# Substitutions in a minibinder against a fungal TUDOR domain-containing protein

The target was the hypervirulence associated protein TUDOR domain-containing protein from Dikarya.

Target sequence: MAPAYKVGDTVRYKPVGGPDSNTSESVGTIKSVLTEPGNQAGRNVDASEDDPRYEIENNNTGKTSTIYESNILGKA

Starting binder sequence: SNRARAEKAAERVFLKAVALFRQQVRLQGSSAATKKRIGKEVRRVIRRDMAGQSKEARQDVLDAFNNQPW

All structures and binding effects described here were computed rather than measured and, however plausible, remain predictions.

## Trial 1: Asn66 to Glu

Binder Asn66, in helix 3, whose backbone formed a hydrogen bond with target Lys63, was replaced by Glu. The substitution was predicted to be neutral, so the starting design remained the baseline, the best design so far. Glu66 kept the bond, probably because a backbone contact depends little on the side chain. It formed no salt bridge, and binder Ala64 lost contact with target Val16.

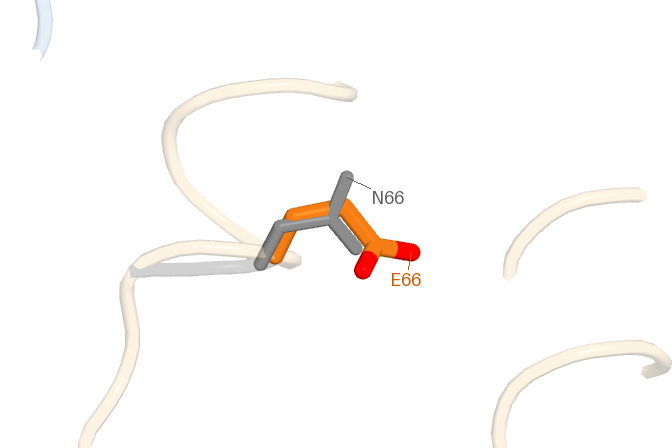
Asn66 to Glu, with the old side chain in gray and the new in orange; target residues, blue in close-ups, are too distant to be drawn here. Here and below, any dashes link polar atoms that lie close in one sampled model; some don't hold up in repeat predictions, and the text doesn't count them.

## Trial 2: Phe21 to Met

In helix 1, binder Phe21, which had no stable contact with the target, was changed to Met. The modelled interaction stayed about the same, and Phe21 was retained. Met21 did not engage the target either, suggesting that this exchange of hydrophobic side chains lay outside the interface.

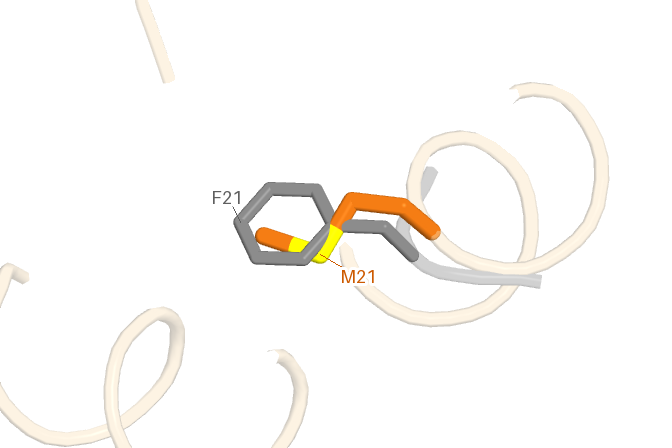
Phe21 to Met, with no target residue near enough to be drawn.

## Trial 3: Asn67 to Asp

Asp replaced binder Asn67, a helix 3 residue that rested against target Lys63. Predicted binding was essentially unchanged, and the baseline stood. Asp67 left Lys63, lay against target Asn58, and formed hydrogen bonds with that residue and target Thr61. The new bonds may only have offset the lost contact and the cost of stripping water from a carboxylate.

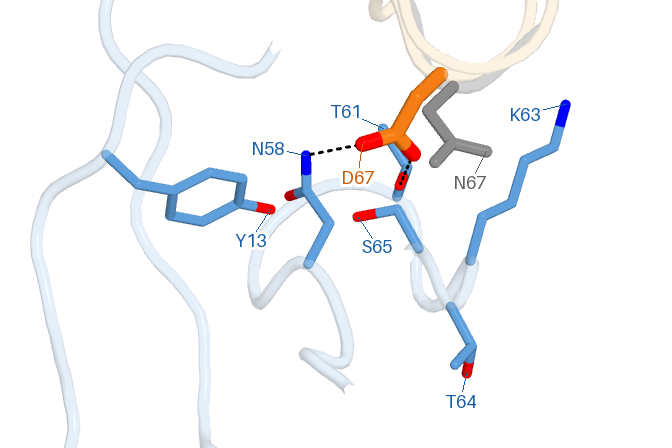
Asn67 to Asp, shown with target residues including Asn58, Thr61 and Lys63.

## Trial 4: Glu56 to Gln

Binder Glu56, in helix 3, was changed to Gln. On the target, it had touched Val45, formed a salt bridge with Arg53, and hydrogen-bonded to Tyr68 and the Asp46 backbone. The substitution was predicted to strengthen binding and entered the baseline.

Gln56 kept the Val45 contact and both hydrogen bonds, and lay against Arg53 without a salt bridge. Binder Leu15 also gained contact with target Asn22. A neutral amide may have suited the site because it preserved the polar contacts without placing a negative charge beside Asp46.

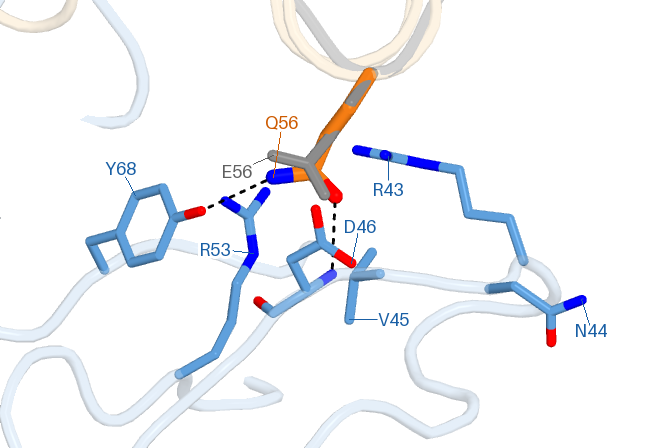
Glu56 to Gln, shown with target residues including Val45, Asp46, Arg53 and Tyr68.

## Trial 5: Glu11 to His

His was substituted for binder Glu11, in helix 1, which touched Ser21 and hydrogen-bonded to the backbone of Asn22 in a target loop. The variant underperformed in silico and was set aside. His11 contacted target Gly17 and Ser21 but lacked the hydrogen bond. Its ring was probably a poorer partner for the loop backbone than a flexible side chain ending in a carboxylate.

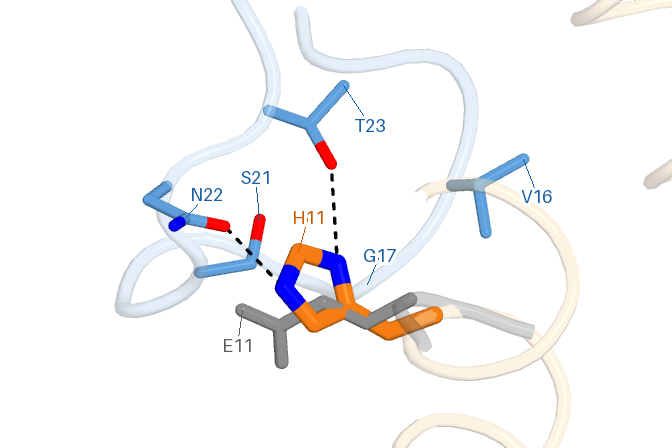
Glu11 to His, beside target Val16, Gly17, Ser21, Asn22 and Thr23.

## Trial 6: Glu11 to Tyr

The same binder residue, Glu11, with its contacts to target Ser21 and Asn22, was next changed to Tyr. This was predicted to diminish binding greatly, and Glu11 stayed. Tyr11 maintained the bond to the Asn22 backbone and touched target Gly17, Ser21 and Thr23, but binder Leu15 lost contact with Asn22 and Thr23. The bulky ring may have displaced its neighbor, compounding the loss of the carboxylate.

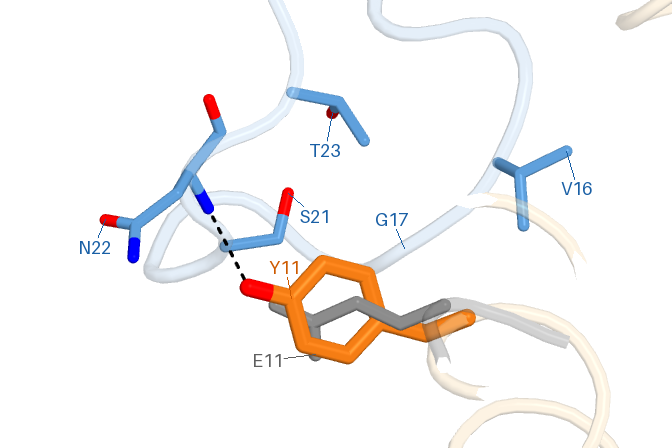
Glu11 to Tyr, shown with target residues including Gly17, Ser21, Asn22 and Thr23.

## Trial 7: Ala10 to Lys

Binder Ala10, in helix 1, only grazed target Val16 and was replaced by Lys. The modelled interaction got stronger, and Lys10 was carried forward.

The new side chain brought a positive charge near target Arg53, itself positive, and the backbone bond from binder Asn66 to target Lys63 disappeared. Neither change explained the gain. Later models placed Lys10 against Val16, so its long aliphatic stem may have contributed.

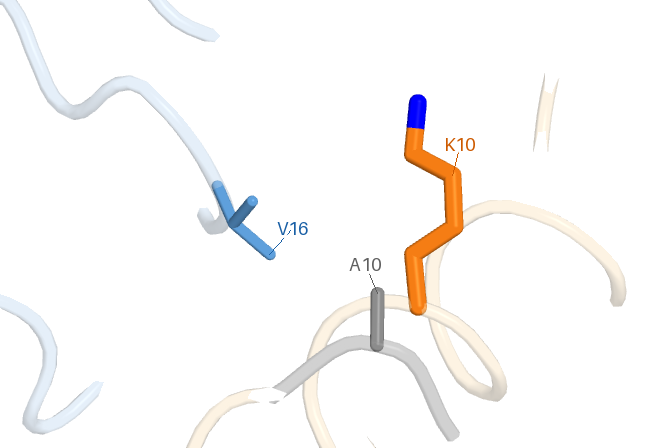
Ala10 to Lys, next to target Val16.

## Trial 8: Gln56 to Leu

Leu took the place of binder Gln56, which contacted target Val45 and hydrogen-bonded to target Tyr68 and the Asp46 backbone. The substitution was predicted to be strongly deleterious and was not kept. Leu56 touched Val45 and Asp46, and its backbone bonded to target Arg43, but both earlier hydrogen bonds were gone. Hydrophobic contact apparently could not replace a polar tip at this site.

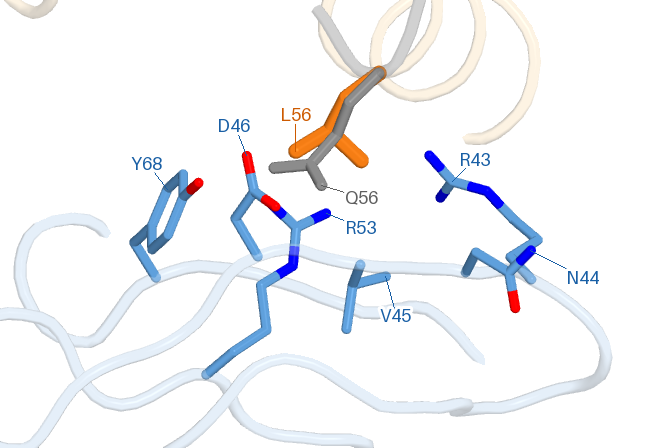
Gln56 to Leu, shown with target residues including Arg43, Val45, Asp46 and Tyr68.

## Trial 9: Gln59 to Leu

Binder Gln59, which lay against target Arg43 from helix 3, was changed to Leu. The change was predicted to weaken binding, so Gln59 remained. Leu59 still touched Arg43, and binder Asn66 regained its backbone bond to target Lys63. The contacts gave no clear cause, although a nonpolar side chain may have been a poor neighbor for the charged arginine.

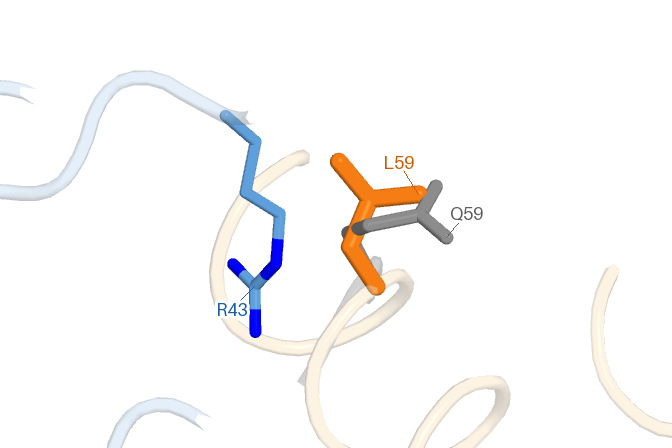
Gln59 to Leu, next to target Arg43.

## Trial 10: Gln56 to Glu

Binder Gln56, in contact with target Val45, Asp46 and Tyr68, was returned to Glu, now with binder Lys10 present. The variant underperformed the baseline in silico, and Gln56 was retained. Glu56 kept those contacts and recovered the salt bridge with target Arg53, while binder Asn66 bonded again to target Lys63. As in trial 4, the salt bridge seemed not to repay the cost of holding a carboxylate near Asp46.

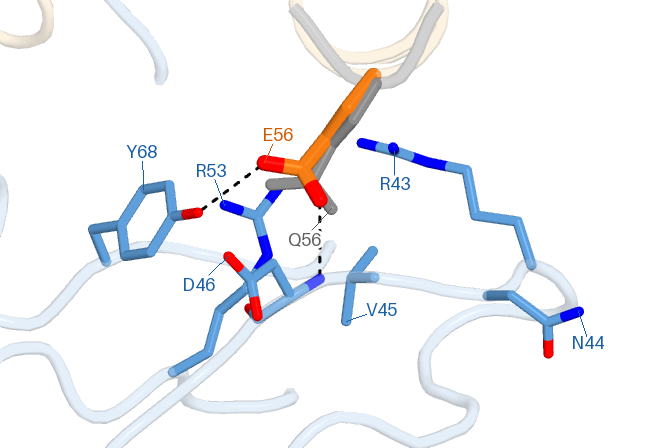
Gln56 to Glu, shown with target residues including Val45, Asp46, Arg53 and Tyr68.

## Trial 11: Gln59 to Asp

Asp was introduced in place of binder Gln59, a neighbor of target Arg43. The effect was predicted to be neutral, and the baseline was unchanged. Asp59 touched Arg43 without forming a salt bridge, perhaps because binder Asp60 and Asp63 already paired with that arginine. Together with trial 9, this suggested that polarity mattered more than charge here.

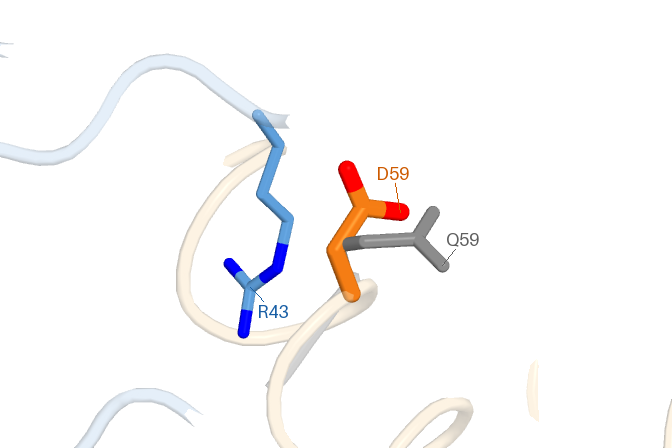
Gln59 to Asp, next to target Arg43.

## Trial 12: Glu7 to Ile

Binder Glu7, in helix 1, made only glancing contact with target Tyr68 and Asn71 and was changed to Ile. The modelled interaction became much weaker, and the variant was dropped. Ile7 merely brushed target Gly18. Such faint contacts did not account for the size of the effect, though a branched hydrocarbon may have been ill suited to this polar surface.

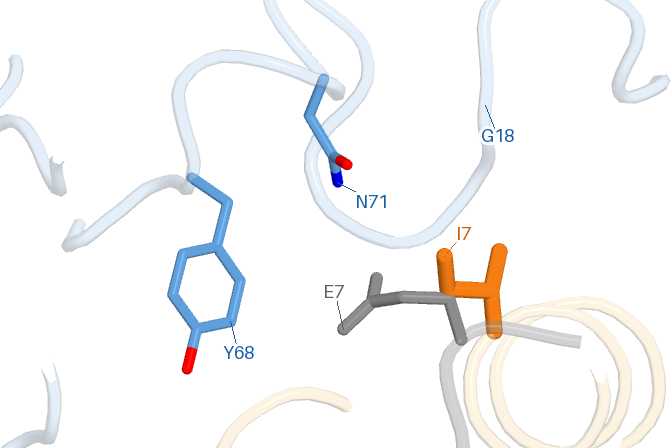
Glu7 to Ile, near target Gly18, Tyr68 and Asn71.

## Trial 13: Leu15 to Lys

Lys replaced binder Leu15, a helix 1 residue resting on target Asn22 and Thr23. The variant performed about as well as the baseline in silico and was not adopted. Lys15 touched the same residues, probably using its methylene groups much as Leu used its hydrocarbon while leaving the charge in solvent.

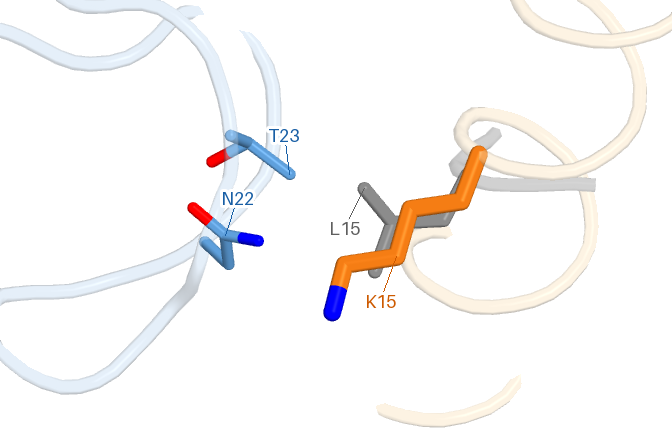
Leu15 to Lys, beside target Asn22 and Thr23.

## Trial 14: Glu7 to Phe

Binder Glu7, still at the edge of contact with target Tyr68 and Asn71, was changed to Phe. The substitution was predicted to weaken binding sharply, and Glu7 was kept. Phe7 lay against target Gly17 and Gly18, and binder Asn66 recovered its backbone bond to target Lys63. As added contact did not help, loss of the carboxylate was the likelier cause for both Phe and Ile.

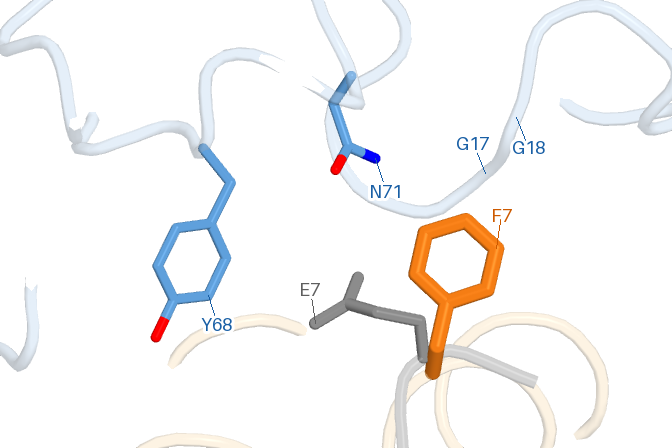
Glu7 to Phe, near target Gly17, Gly18, Tyr68 and Asn71.

## Trial 15: Gln53 to Lys

Binder Gln53, in the loop before helix 3, had no persistent target contact and was replaced by Lys. This was predicted to boost binding, and the variant became the baseline.

Lys53 made no lasting contact either, but binder Glu7 now lay against target Gly17 and hydrogen-bonded to its backbone and to target Asn71. The benefit may have been indirect, through overall charge or a small shift in docking; the contacts did not reveal how.

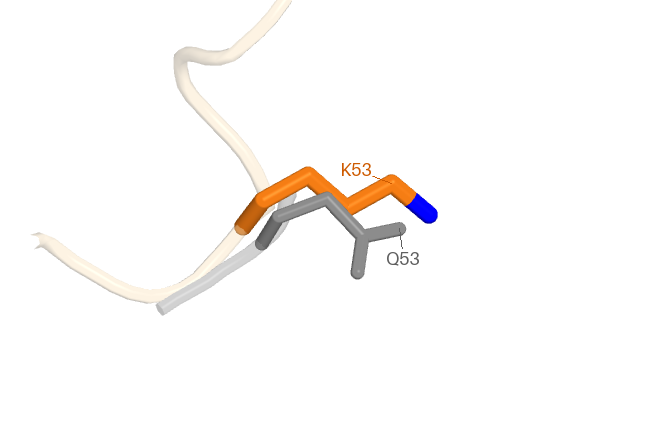
Gln53 to Lys, with no target residue near enough to be drawn.

## Trial 16: Glu7 to Gln

Gln was substituted for binder Glu7, now hydrogen-bonded to target Asn71 and the Gly17 backbone. The variant underperformed by a wide margin in silico and was discarded.

Gln7 bonded to target Ser70 and Asn71 but left Gly17. Binder Lys8 lost a salt bridge with target Asp20, binder Lys10 lost contact with target Val16, and binder Ala64 shifted from target Pro15 to Val16. Because Gln nearly matches Glu in shape, the result pointed to a need for the charged group, which may have helped position helix 1 on the target loop.

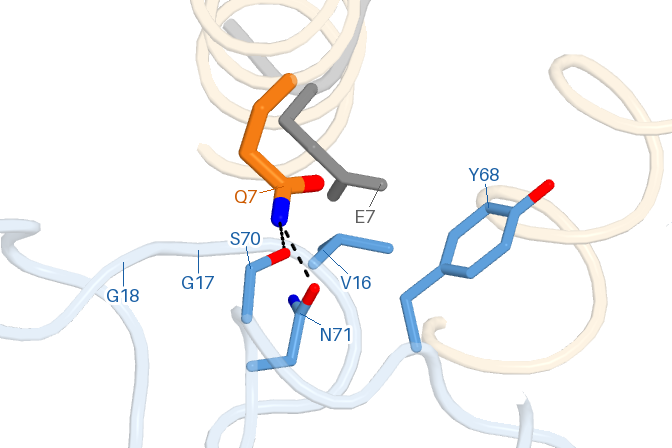
Glu7 to Gln, shown with target residues including Gly17, Ser70 and Asn71.

## Trial 17: Glu11 to Gln

Binder Glu11, which touched target Gly17 and Ser21 and bonded to the Asn22 backbone, was changed to Gln. A strongly deleterious effect was predicted, and the baseline stood. Gln11 stayed against Gly17 and Ser21 but lost the hydrogen bond. Binder Lys8, Lys10 and Ala64 also parted from target Asp20, Arg53 and Pro15, respectively. The amide, a weaker hydrogen-bond acceptor than a carboxylate, probably held the loop less well.

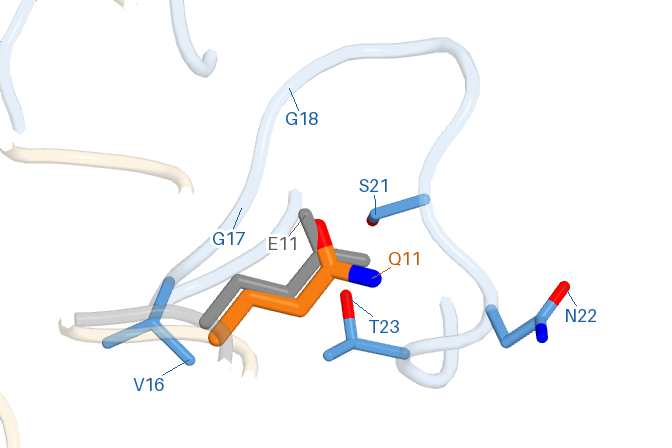
Glu11 to Gln, shown with target residues including Gly17, Ser21 and Asn22.

## Trial 18: Lys8 to Met

Met replaced binder Lys8, the helix 1 residue that formed a salt bridge with target Asp20. The modelled interaction got far weaker, so Lys8 was retained. Met8 had no stable target contact, binder Glu11 no longer touched target Gly17, and binder Lys10 was no longer near target Arg53. Met resembles Lys in length but is uncharged, which implicated the lost salt bridge.

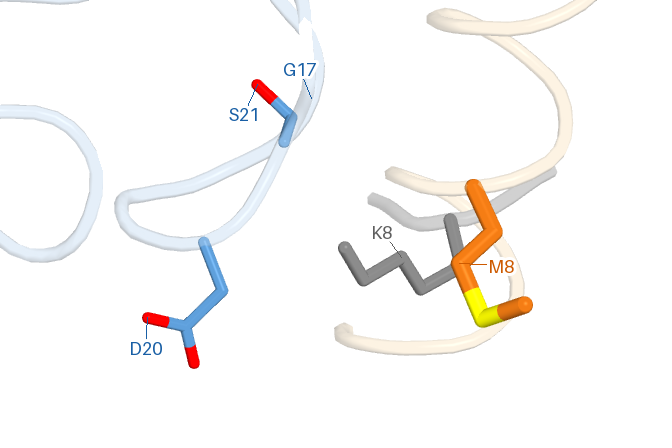
Lys8 to Met, near target Gly17, Asp20 and Ser21.

## Trial 19: Glu11 to Tyr

Binder Glu11, in contact with target Gly17, Ser21 and Asn22, was again changed to Tyr, this time in a binder carrying Lys10 and Lys53. The substitution was predicted to diminish binding severely and was rejected.

Tyr11 touched those residues and target Thr23 and kept the Asn22 backbone bond, while the backbone of binder Gln56 gained a bond to target Arg43. However, binder Glu7 lost its hold on Gly17, and binder Lys8 its salt bridge with target Asp20. As in trial 6, the ring seemed to gain contacts at its neighbors' expense.

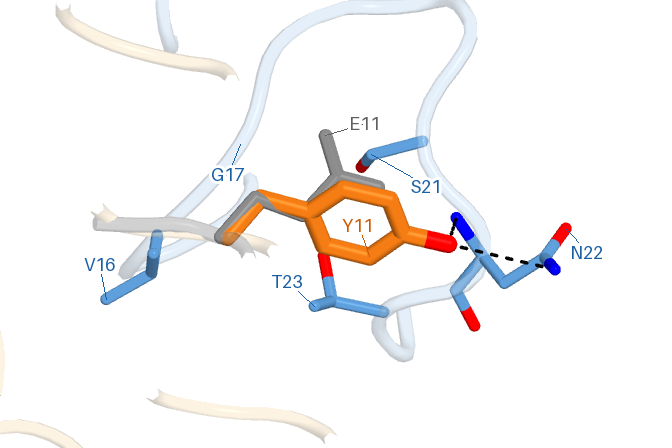
Glu11 to Tyr, beside target Val16, Gly17, Ser21, Asn22 and Thr23.

## Final design: Ala10 to Lys, Gln53 to Lys and Glu56 to Gln

The best design, reached in trial 15, combined these three substitutions. It far outperformed the starting design in silico, and its interface was predicted with confidence.

Final binder sequence: SNRARAEKAKERVFLKAVALFRQQVRLQGSSAATKKRIGKEVRRVIRRDMAGKSKQARQDVLDAFNNQPW

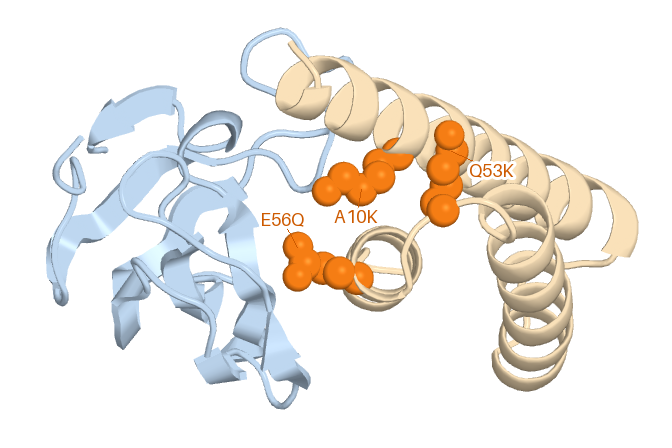
The final complex, with the target in pale blue, the binder in pale orange and the side chains that differ from the start as orange spheres.

In binder helix 1, the predictions favored charged side chains along the target loop from Gly17 to Asn22: Glu7 for the Gly17 backbone and nearby Asn71, Lys8 for Asp20, and Glu11 for the Asn22 backbone. Lys was preferred to Ala at binder position 10, and position 15 accepted Leu or Lys. In helix 3, they favored a neutral, hydrogen-bonding Gln56 for target Asp46 and Tyr68, and a polar residue at position 59 beside target Arg43. Lys was also favored at binder position 53, for unclear reasons, while the substitutions at 21, 66 and 67 made little difference.

Other modelled contacts were never tested by substitution. Binder Arg3 paired with target Asp51, binder Phe14 covered target Pro15, Val16 and Thr23, and binder Asp60 and Asp63 paired with target Arg43, with Asp60 also reaching target Arg53.

The predictions disfavored Leu at binder positions 56 and 59, bulky rings at 7 and 11, and loss of charge at 7, 8 or 11, even when the replacement was similar in shape or touched more of the target.